Antibody substitutions against a cupin type-2 domain-containing protein

This site on a cupin type-2 domain-containing protein poses a mixed chemical problem. Its strands and loops set prolines, glycines and aliphatic side chains among arginines and acidic residues, so an antibody must cover nonpolar surface without burying charges that have no partner.

Target sequence: MPPIDLTETADALPEAWSSLPLGLPGPTALKVLRMDGRPLPPERHDAAEALLVLDGVLRLLVDGVPVELRAGQLFVVGAGVEHAVAPGSTGTLVLVEPAAAA

Starting antibody Fv: VH: EVQLVESGGGLVQPGGSLRLSCAASGLTISDDDMSWVRQAPGKGLEWVSVFGEKGRINNADSVKGRFTISRDNSKNTLYLQMNSLRAEDTAVYYCARIAVVTDDGVWGQGTTVTVSS VL: DIQMTQSPSSLSASVGDRVTITCRASQSIEWALNWYQQKPGKAPKLLIYAASTLASGVPSRFSGSGSGTDFTLTISSLQPEDFAIYYCQELYDYYDSMTFGPGTKVDIK

Computed backbone of the complex, before any changes:
């Protein structure tokens, strides 16, 4: 699934102040982290997660397909989809994912 | 077409200074991490410096304190200011965008720096 | 800093031979490794990125494998144009260092 350009998407909407659902999961946790340029090993999760780059760049391999997100771009990694963080991913990353079980 | 063109190499005495330039076309250097890589005659490749998005900079230990990487976004040009040059700095200097997860790496043709009396 | 080694430092082989070059990192670099070919007087040419992904336009006789500390570049059937020096590069410490291996020279017998 290609990255979503939030600015381009918003500009294409027929009306101002009208929001577009982006397919985010249900009961959710919003998280932020700093990316430091080091890679992460491949992982997969039971549920989808959304990745939003506030600043910097996120470089991913998603089932072996490269995906690069720049500031203002959002990508939803589907449940069970293998993904790995590539070297040179830096900046601020916002995560939207299911809330952790209590 | 993406191109990187280095210039500014030449002959310089030990202790001298030189500034290399890397003019980019077909890419916007403010959007990418850019590196300098050098190769001494008959030797292997050595990473020298990186200028990242948001101004993150690092230099190899062998040049730290002597070389300064910078860029001018209005000219789409990367620079390497080389001070206190030594004979071991003699090399071909390449400007590069290093491929990570996509086949978007680009190397310039190199510019030659010779440090000798 | 991560140290990179390559083996062998040089080799001679005949057209059609299978050639294997290894690269070893001093600590795990996960999958963050590139392979390059360099011919005399030319800039390095990317062959393999992300340890095993073949760059566009590179012949399929080239392949990369490995993860962690041990990596292999294989040329399944050596051709005359493969006479070059081959370098690996780690990208794990991307903003700290991006160390190259010392190179492997491949000569045609």
């Amino acid at each position: 699934m290609p990255p979503i350009d939030l600015t381009e998407t918003a500009d294409a909407l027929p009306e101002a102040w009208s929001s577009l659902p982006l397919g985010l999961p249900g009961p959710t946790a919003l998280k932020v982290l700093r990316m430091d340029g080091r890679p992460l090993p491949p992982e997969r999760h039971d549920a989808a997660e959304a990745l939003l780059v506030l600043d910097g760049v996120l470089r991913l391999l998603v089932d072996g397909v490269p995906v690069e997100l720049r500031a203002g771009q959002l990508f939803v990694v589907g449940a069970g989809v293998e993904h790995a963080v590539a070297p040179g991913s830096t900046g601020t990353l916002v995560l939207v994912e299911p809330a952790a079980a209590a | 077409e993406v191109q990187l063109v280095e210039s500014g190499g030449g002959l310089v005495q030990p202790g001298g200074s030189l500034r290399l330039s890397c003019a980019a076309s077909g890419l916007t250097i403010s959007d990418d991490d850019m590196s300098w890589v050098r190769q001494a005659p008959g030797k292997g490749l050595e990473w020298v410096s990186v200028f990242g998005e948001k101004g993150r900079i690092n230099n190899a230990d062998s040049v730290k304190g002597r070389f300064t990487i910078s860029r001018d976004n209005s000219k789409n040009t990367l620079y390497l200011q080389m001070n206190s040059l030594r004979a071991e700095d003699t090399a071909v200097y390449y400007c590069a965008r290093i491929a990570v997860v996509t086949d978007d790496g680009v190397w310039g043709q190199g510019t030659t720096v010779t440090v000798s009396s | 800093d991560i140290q990179m080694t390559q083996s062998p430092s040089s080799l001679s082989a005949s057209v059609g031979d299978r050639v294997t070059i290894t690269c070893r990192a001093s600590q795990s670099i996960e999958w963050a490794l590139n392979w390059y070919q360099q011919k005399p007087g030319k800039a390095p040419k990317l062959l393999i990125y992300a340890a095993s992904t073949l760059a566009s336009g590179v012949p399929s006789r080239f392949s990369g494998s490995g993860s962690g500390t041990d990596f292999t570049l294989t040329i399944s059937s050596l051709q005359p144009e493969d006479f070059a020096i081959y370098y690996c590069q780690e990208l794990y410490d991307y903003y700290d260092s991006m160390t190259f291996g010392p190179g492997t020279k491949v000569d045609i017998k």

All structures and changes in binding described here are computational predictions, not experimental observations. Numbering runs sequentially along each chain and follows no antibody scheme. Each variant is made from, and compared with, the best design so far.

1. Light-chain Y92L underperforms the starting design in silico. Tyr92, in CDR-L3, lies against target Arg38 and Pro39, and the leucine variant yields no reliable pose. A flat ring suits both an arginine side chain and a proline, and the shorter, branched leucine probably covers them less well.

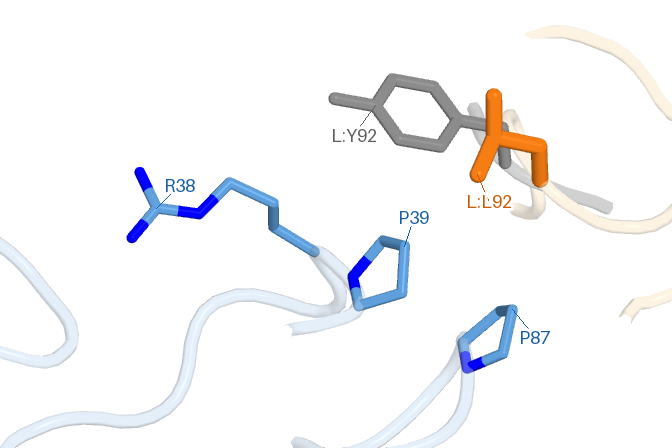
Light-chain Y92L, with the old side chain in gray, the new one in orange, and target Arg38, Pro39 and Pro87 in blue. Throughout, dashed lines are the polar contacts of just the one model drawn; a bond that most other predictions lack is treated as absent in the text.

2. Light-chain Y94E is predicted to be deleterious. Tyr94 of CDR-L3 covers target Pro87 and Gly88, neither of which offers a charge to pair with a carboxylate. The variant cannot be placed with confidence, so the loss of ring packing and the cost of desolvating glutamate are only inferred causes.

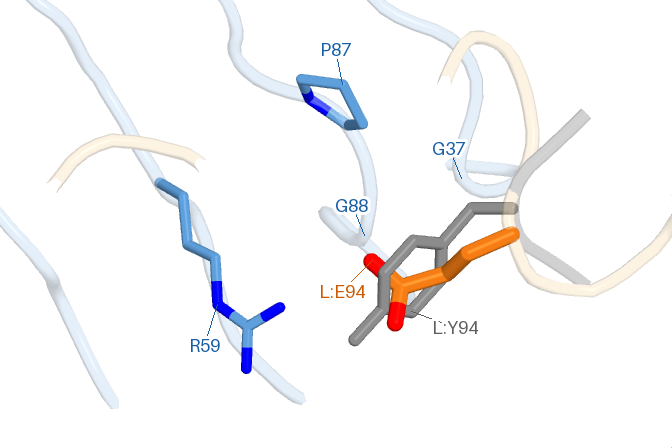
Light-chain Y94E with target Gly37, Arg59, Pro87 and Gly88.

3. Light-chain L91V ranks worse. Leu91, also in CDR-L3, rests on target Pro87. Valine keeps the nonpolar character but is one carbon shorter and may fail to reach the proline, although there is no dependable pose to confirm this.

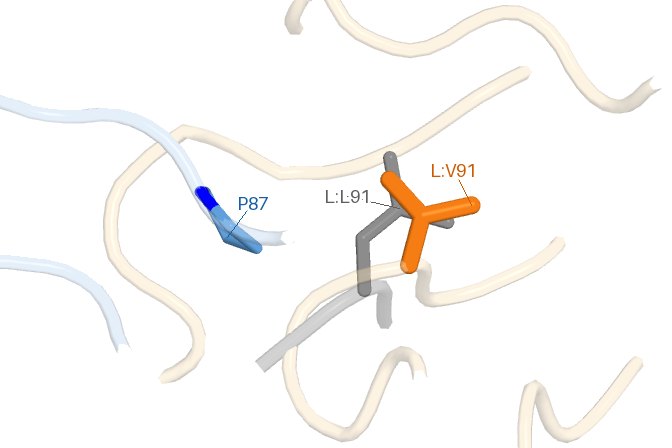
Light-chain L91V with target Pro87.

4. Heavy-chain E53L outperforms the starting design by a wide margin in silico and is carried forward. Glu53 in CDR-H2 touches target Gly56 and forms a salt bridge with Arg70, whereas leucine settles against target Val57. Elsewhere, heavy-chain Lys54 reaches target Gly56, heavy-chain Arg56 hydrogen-bonds to target Thr90, and light-chain Trp31 hydrogen-bonds to the backbone of target Leu40. Nonpolar packing on the strand, with these added contacts, appears to be worth more than the lost ion pair.

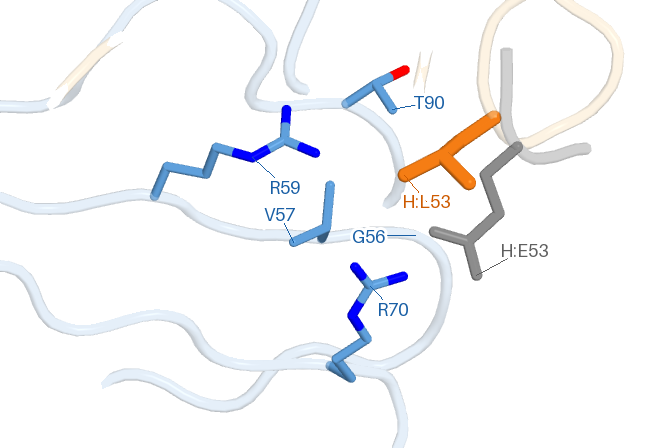
Heavy-chain E53L with target Gly56, Val57, Arg59, Arg70 and Thr90.

5. Light-chain W31M + Y94R ranks far worse than the best design so far. Trp31 in CDR-L1 spans target Pro39, Leu61 and Ala84 through Pro87, besides bonding to the Leu40 backbone, while light-chain Tyr94 covers target Pro87 and Gly88. No trustworthy pose emerges. Replacing two rigid rings with flexible chains plausibly undoes this packing, but their separate effects are unknown.

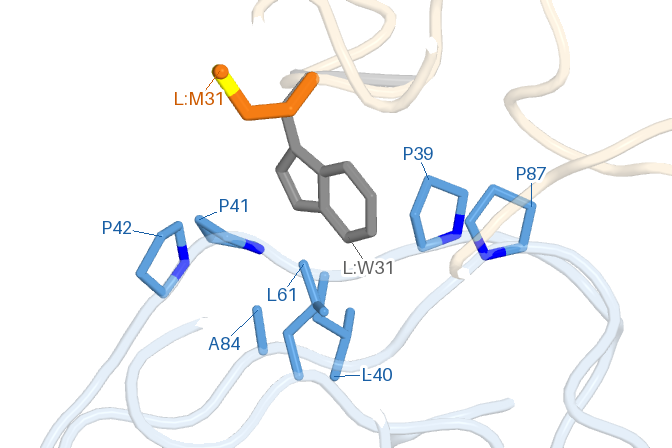
Light-chain W31M laid onto the earlier design's pose, with target Pro39, Leu40, Leu61, Ala84 and Pro87.

6. Heavy-chain L53F + light-chain Y94T is predicted to be strongly deleterious. It replaces the leucine on target Val57 and the tyrosine on target Pro87 and Gly88, and the resulting binding mode is uncertain. Phenylalanine may be too bulky for the first patch, threonine too small for the second, or both.

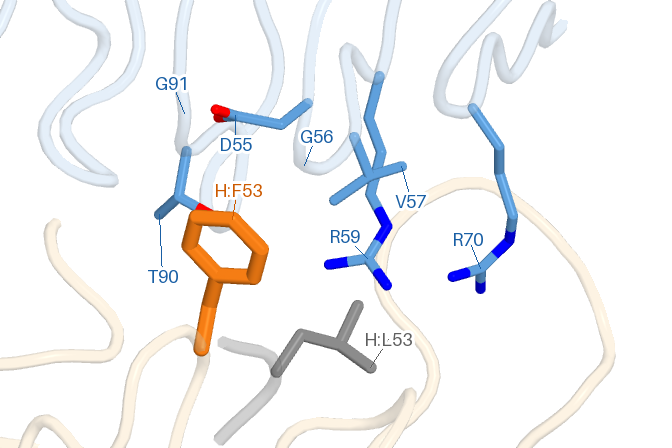
Heavy-chain L53F with target Gly56, Val57, Arg70 and Thr90.

7. Light-chain E30D underperforms in silico. Glu30 in CDR-L1 leans on target Pro41, but aspartate, one methylene shorter, holds no lasting contact. Light-chain Trp31 also loses its hydrogen bond to target Leu40 and its contact with Val85, and light-chain Tyr92 leaves target Arg38. Since the charge is unchanged, reach is the likelier cause.

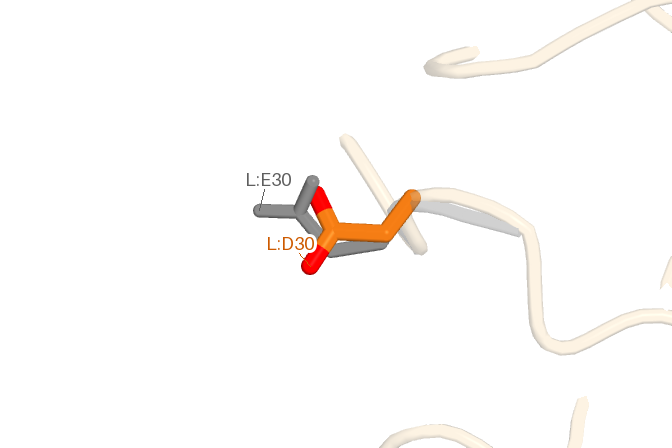
Light-chain E30D, with the old binder laid onto the new pose and no target residue near enough to draw.

8. Light-chain W31V + L91W ranks far worse. Valine has little surface to replace that of Trp31 across target Pro39, Leu61 and Ala84 through Pro87, and tryptophan may crowd the spot where light-chain Leu91 meets target Pro87. Without a credible pose, this only suggests that bulk cannot simply be moved between the two positions.

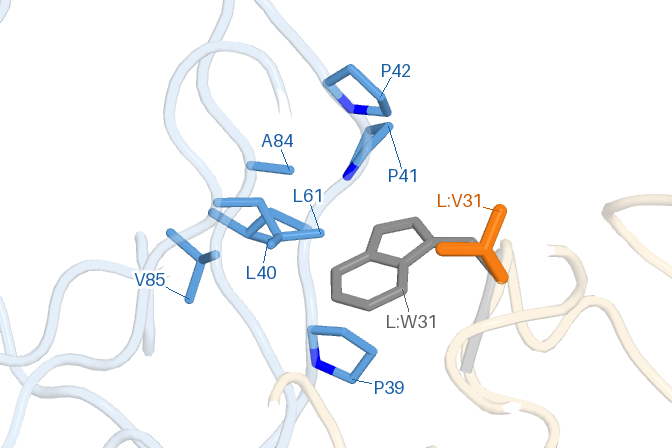
Light-chain W31V laid onto the earlier design's pose, with target Pro39, Leu40, Leu61, Ala84 and Val85.

9. Heavy-chain V101F + light-chain E30I is predicted to be beneficial, and both substitutions are kept. In CDR-H3, Phe101 retains the valine's contacts with target Leu61, Pro66 and Ala86 and adds Arg59, Leu60, Val67 and Glu68. Light-chain Ile30 keeps target Pro41 and gains Leu40. Each broadens nonpolar coverage, a plausible source of the gain, though neither is tested alone.

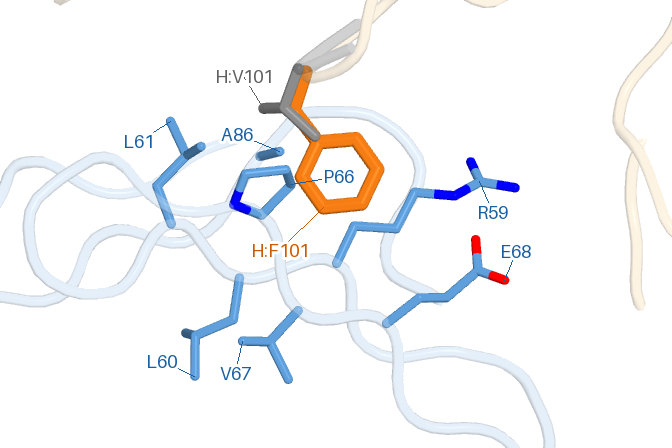
Heavy-chain V101F with target Arg59, Leu60, Leu61, Pro66, Val67, Glu68 and Ala86.

10. Light-chain L91A + Y94I underperforms the best design so far in silico. Both original residues press on target Pro87, but Ala91 only grazes it and Ile94 retains just target Gly88. Light-chain Asp93 gains contact with target Arg38, while heavy-chain Lys54 loses its packing against target Asp55, Gly56 and Gly91. Uncovering the proline probably contributes to the decline.

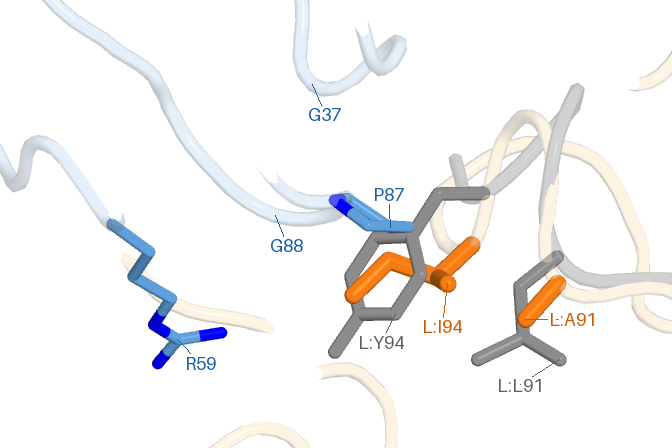
Light-chain L91A + Y94I with target Gly37, Arg59, Pro87 and Gly88.

11. Heavy-chain D33P is predicted to be highly deleterious. Asp33 in CDR-H1 forms a salt bridge with target Arg59. Proline removes that charge and also constrains the backbone, so lost pairing and a distorted loop are both possible explanations. The modelled complex is too uncertain to distinguish them.

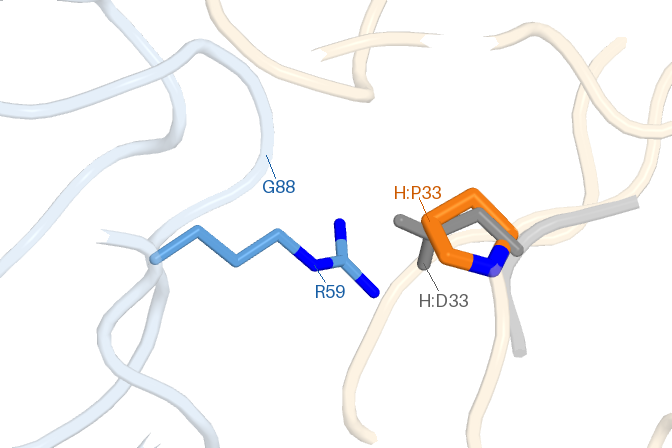
Heavy-chain D33P laid onto the earlier design's pose, with target Arg59 and Gly88.

12. Heavy-chain F101Y + light-chain Y95L ranks worse. Tyr101 keeps most of the phenylalanine's contacts but loses target Val67 and Glu68. In CDR-L3, Tyr95 lies over target Gly37, Gly88 and Thr90 and hydrogen-bonds to the Gly88 backbone, whereas leucine merely brushes Thr90. The pose shifts, and heavy-chain Lys54 stops packing against target Asp55, Gly56 and Gly91. The larger local loss is at position 95, but either substitution could be responsible.

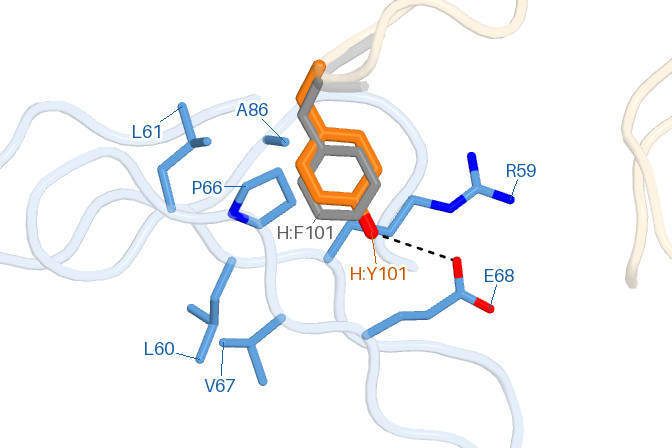
Heavy-chain F101Y with target Arg59, Leu61, Pro66, Val67 and Glu68.

13. Heavy-chain L53Y + light-chain Y95A underperforms severely in silico. Tyr53 gives up the leucine's contact with target Val57 to touch Gly56 and bond to its backbone. Light-chain Ala95 keeps none of the tyrosine's hold on target Gly37, Gly88 and Thr90, and heavy-chain Asp31 loses its backbone hydrogen bond to target Arg70. One new hydrogen bond seems unable to repay these combined losses.

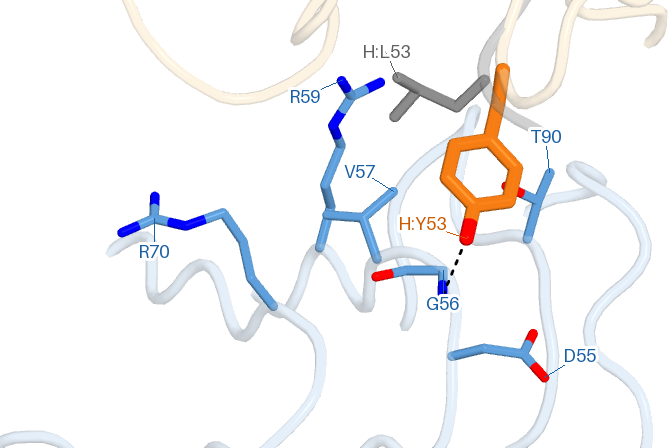
Heavy-chain L53Y with target Gly56, Val57, Arg70 and Thr90.

14. Heavy-chain R56L + light-chain L91W ranks far worse. Arg56 in CDR-H2 lies against target Asp36 and hydrogen-bonds to Thr90, while leucine scarcely reaches either. Light-chain Trp91 still meets target Pro87, but heavy-chain Val100 trades that proline for target Arg59, among other rearrangements. Both the missing polar contact and crowding around the proline are plausible causes.

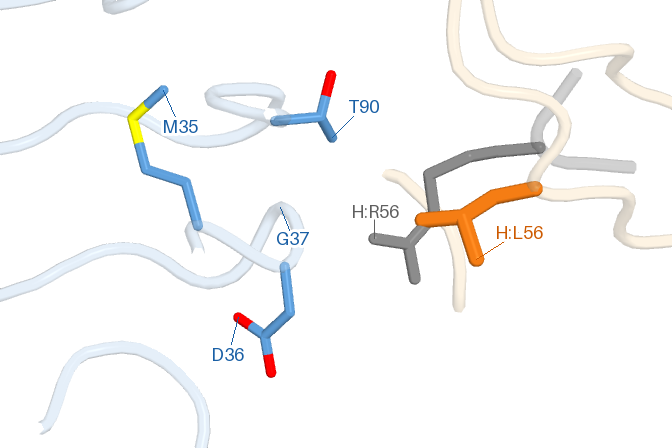
Heavy-chain R56L with target Met35, Asp36, Gly37 and Thr90.

15. Heavy-chain T102G + light-chain W31F ranks better and becomes the best design so far. Gly102 in CDR-H3 gives up the threonine's contact with target Pro66. Light-chain Phe31 keeps only target Leu61, Ala84 and Ala86 from the tryptophan's footprint and lacks its hydrogen bond. Heavy-chain Asp32 gains a salt bridge with target Arg70 and heavy-chain Val100 reaches target Arg59, while heavy-chain Phe101 loses target Val67 and Glu68. These contacts do not readily explain the improvement, and neither substitution can be credited alone.

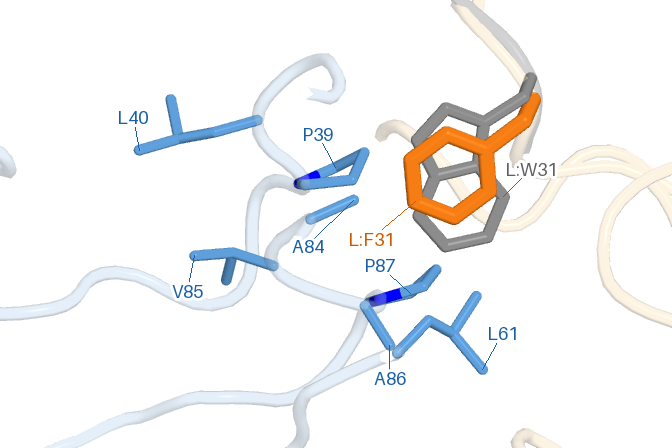
Light-chain W31F with target Pro39, Leu40, Leu61, Ala84, Ala86 and Pro87.

16. Light-chain I30F + Y94T is predicted to be markedly deleterious. Phe30 touches target Pro39, Leu40 and Pro41 as isoleucine does, and Thr94 retains target Pro87 and Gly88, so the local contacts explain little. Farther away, the salt bridge to target Arg59 passes from heavy-chain Asp33 to Asp32, and heavy-chain Lys54 loses packing against target Asp55 and Gly91. The antibody may be seated less favorably overall.

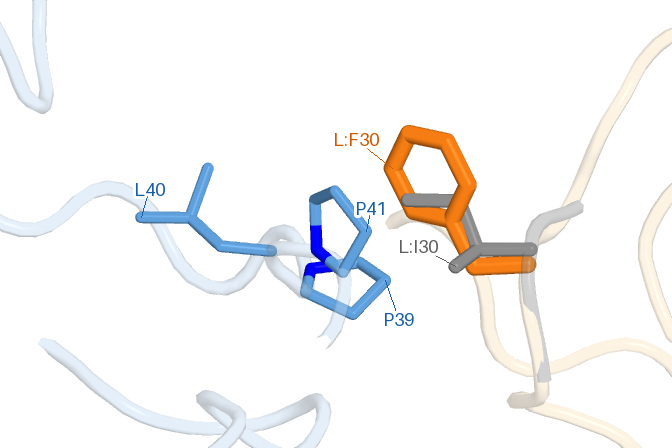
Light-chain I30F with target Pro39, Leu40 and Pro41.

17. Light-chain D93N is predicted to be neutral and is not adopted. The salt bridge from Asp93 in CDR-L3 to target Arg38 becomes a hydrogen bond, and heavy-chain Lys54 and Arg56 gain packing against target Gly56 and Thr90, respectively. An uncharged polar partner appears sufficient for this arginine.

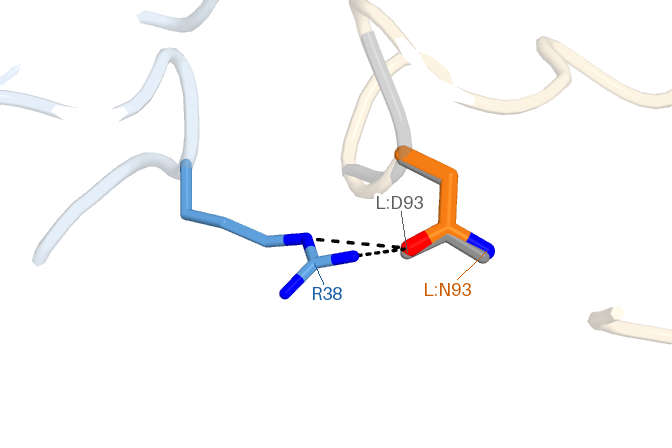
Light-chain D93N with target Arg38.

The overall best design is variant 15, which carries heavy-chain E53L + V101F + T102G and light-chain E30I + W31F. It ranks far better than the starting design, and its interface is predicted with moderate confidence.

Final sequence: VH: EVQLVESGGGLVQPGGSLRLSCAASGLTISDDDMSWVRQAPGKGLEWVSVFGLKGRINNADSVKGRFTISRDNSKNTLYLQMNSLRAEDTAVYYCARIAVFGDDGVWGQGTTVTVSS VL: DIQMTQSPSSLSASVGDRVTITCRASQSIIFALNWYQQKPGKAPKLLIYAASTLASGVPSRFSGSGSGTDFTLTISSLQPEDFAIYYCQELYDYYDSMTFGPGTKVDIK

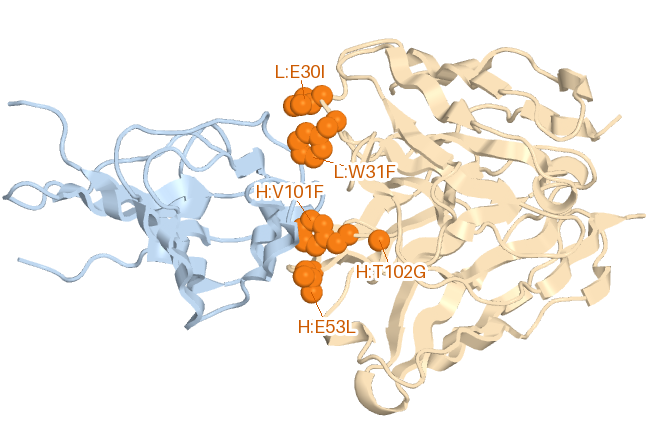
The whole final complex, with the target in pale blue, the binder in pale orange, and side chains that differ from the start as orange spheres.

The predictions favor well-fitted nonpolar side chains over the target's strands and prolines. Leucine at heavy-chain 53, against target Val57, is the only gain isolated by a single substitution. Paired substitutions support phenylalanine at heavy-chain 101 over target Leu61 and Pro66, isoleucine at light-chain 30 along target Pro39 to Pro41, and phenylalanine at light-chain 31 on target Leu61, Ala84 and Ala86, accompanied by heavy-chain Gly102. They also favor keeping light-chain Leu91 and Tyr94 on target Pro87, light-chain Tyr92 on target Arg38 and Pro39, and, on less direct evidence, light-chain Tyr95 by target Gly37 and Thr90.

Around that packing, the preferred design supplies polar partners: heavy-chain Asp32 for target Arg70, heavy-chain Asp33 for target Arg59, heavy-chain Lys54 for target Asp55, and heavy-chain Arg56 for target Thr90. Light-chain 93 can be aspartate or asparagine. The predictions argue against shortening light-chain 30 or 91, replacing the CDR-L3 tyrosines with nonaromatic residues, and placing proline at heavy-chain 33. Aromatics at heavy-chain 53 or light-chain 30 and 91, and nonaromatics at light-chain 31, also look unfavorable, although each is seen only alongside a second substitution.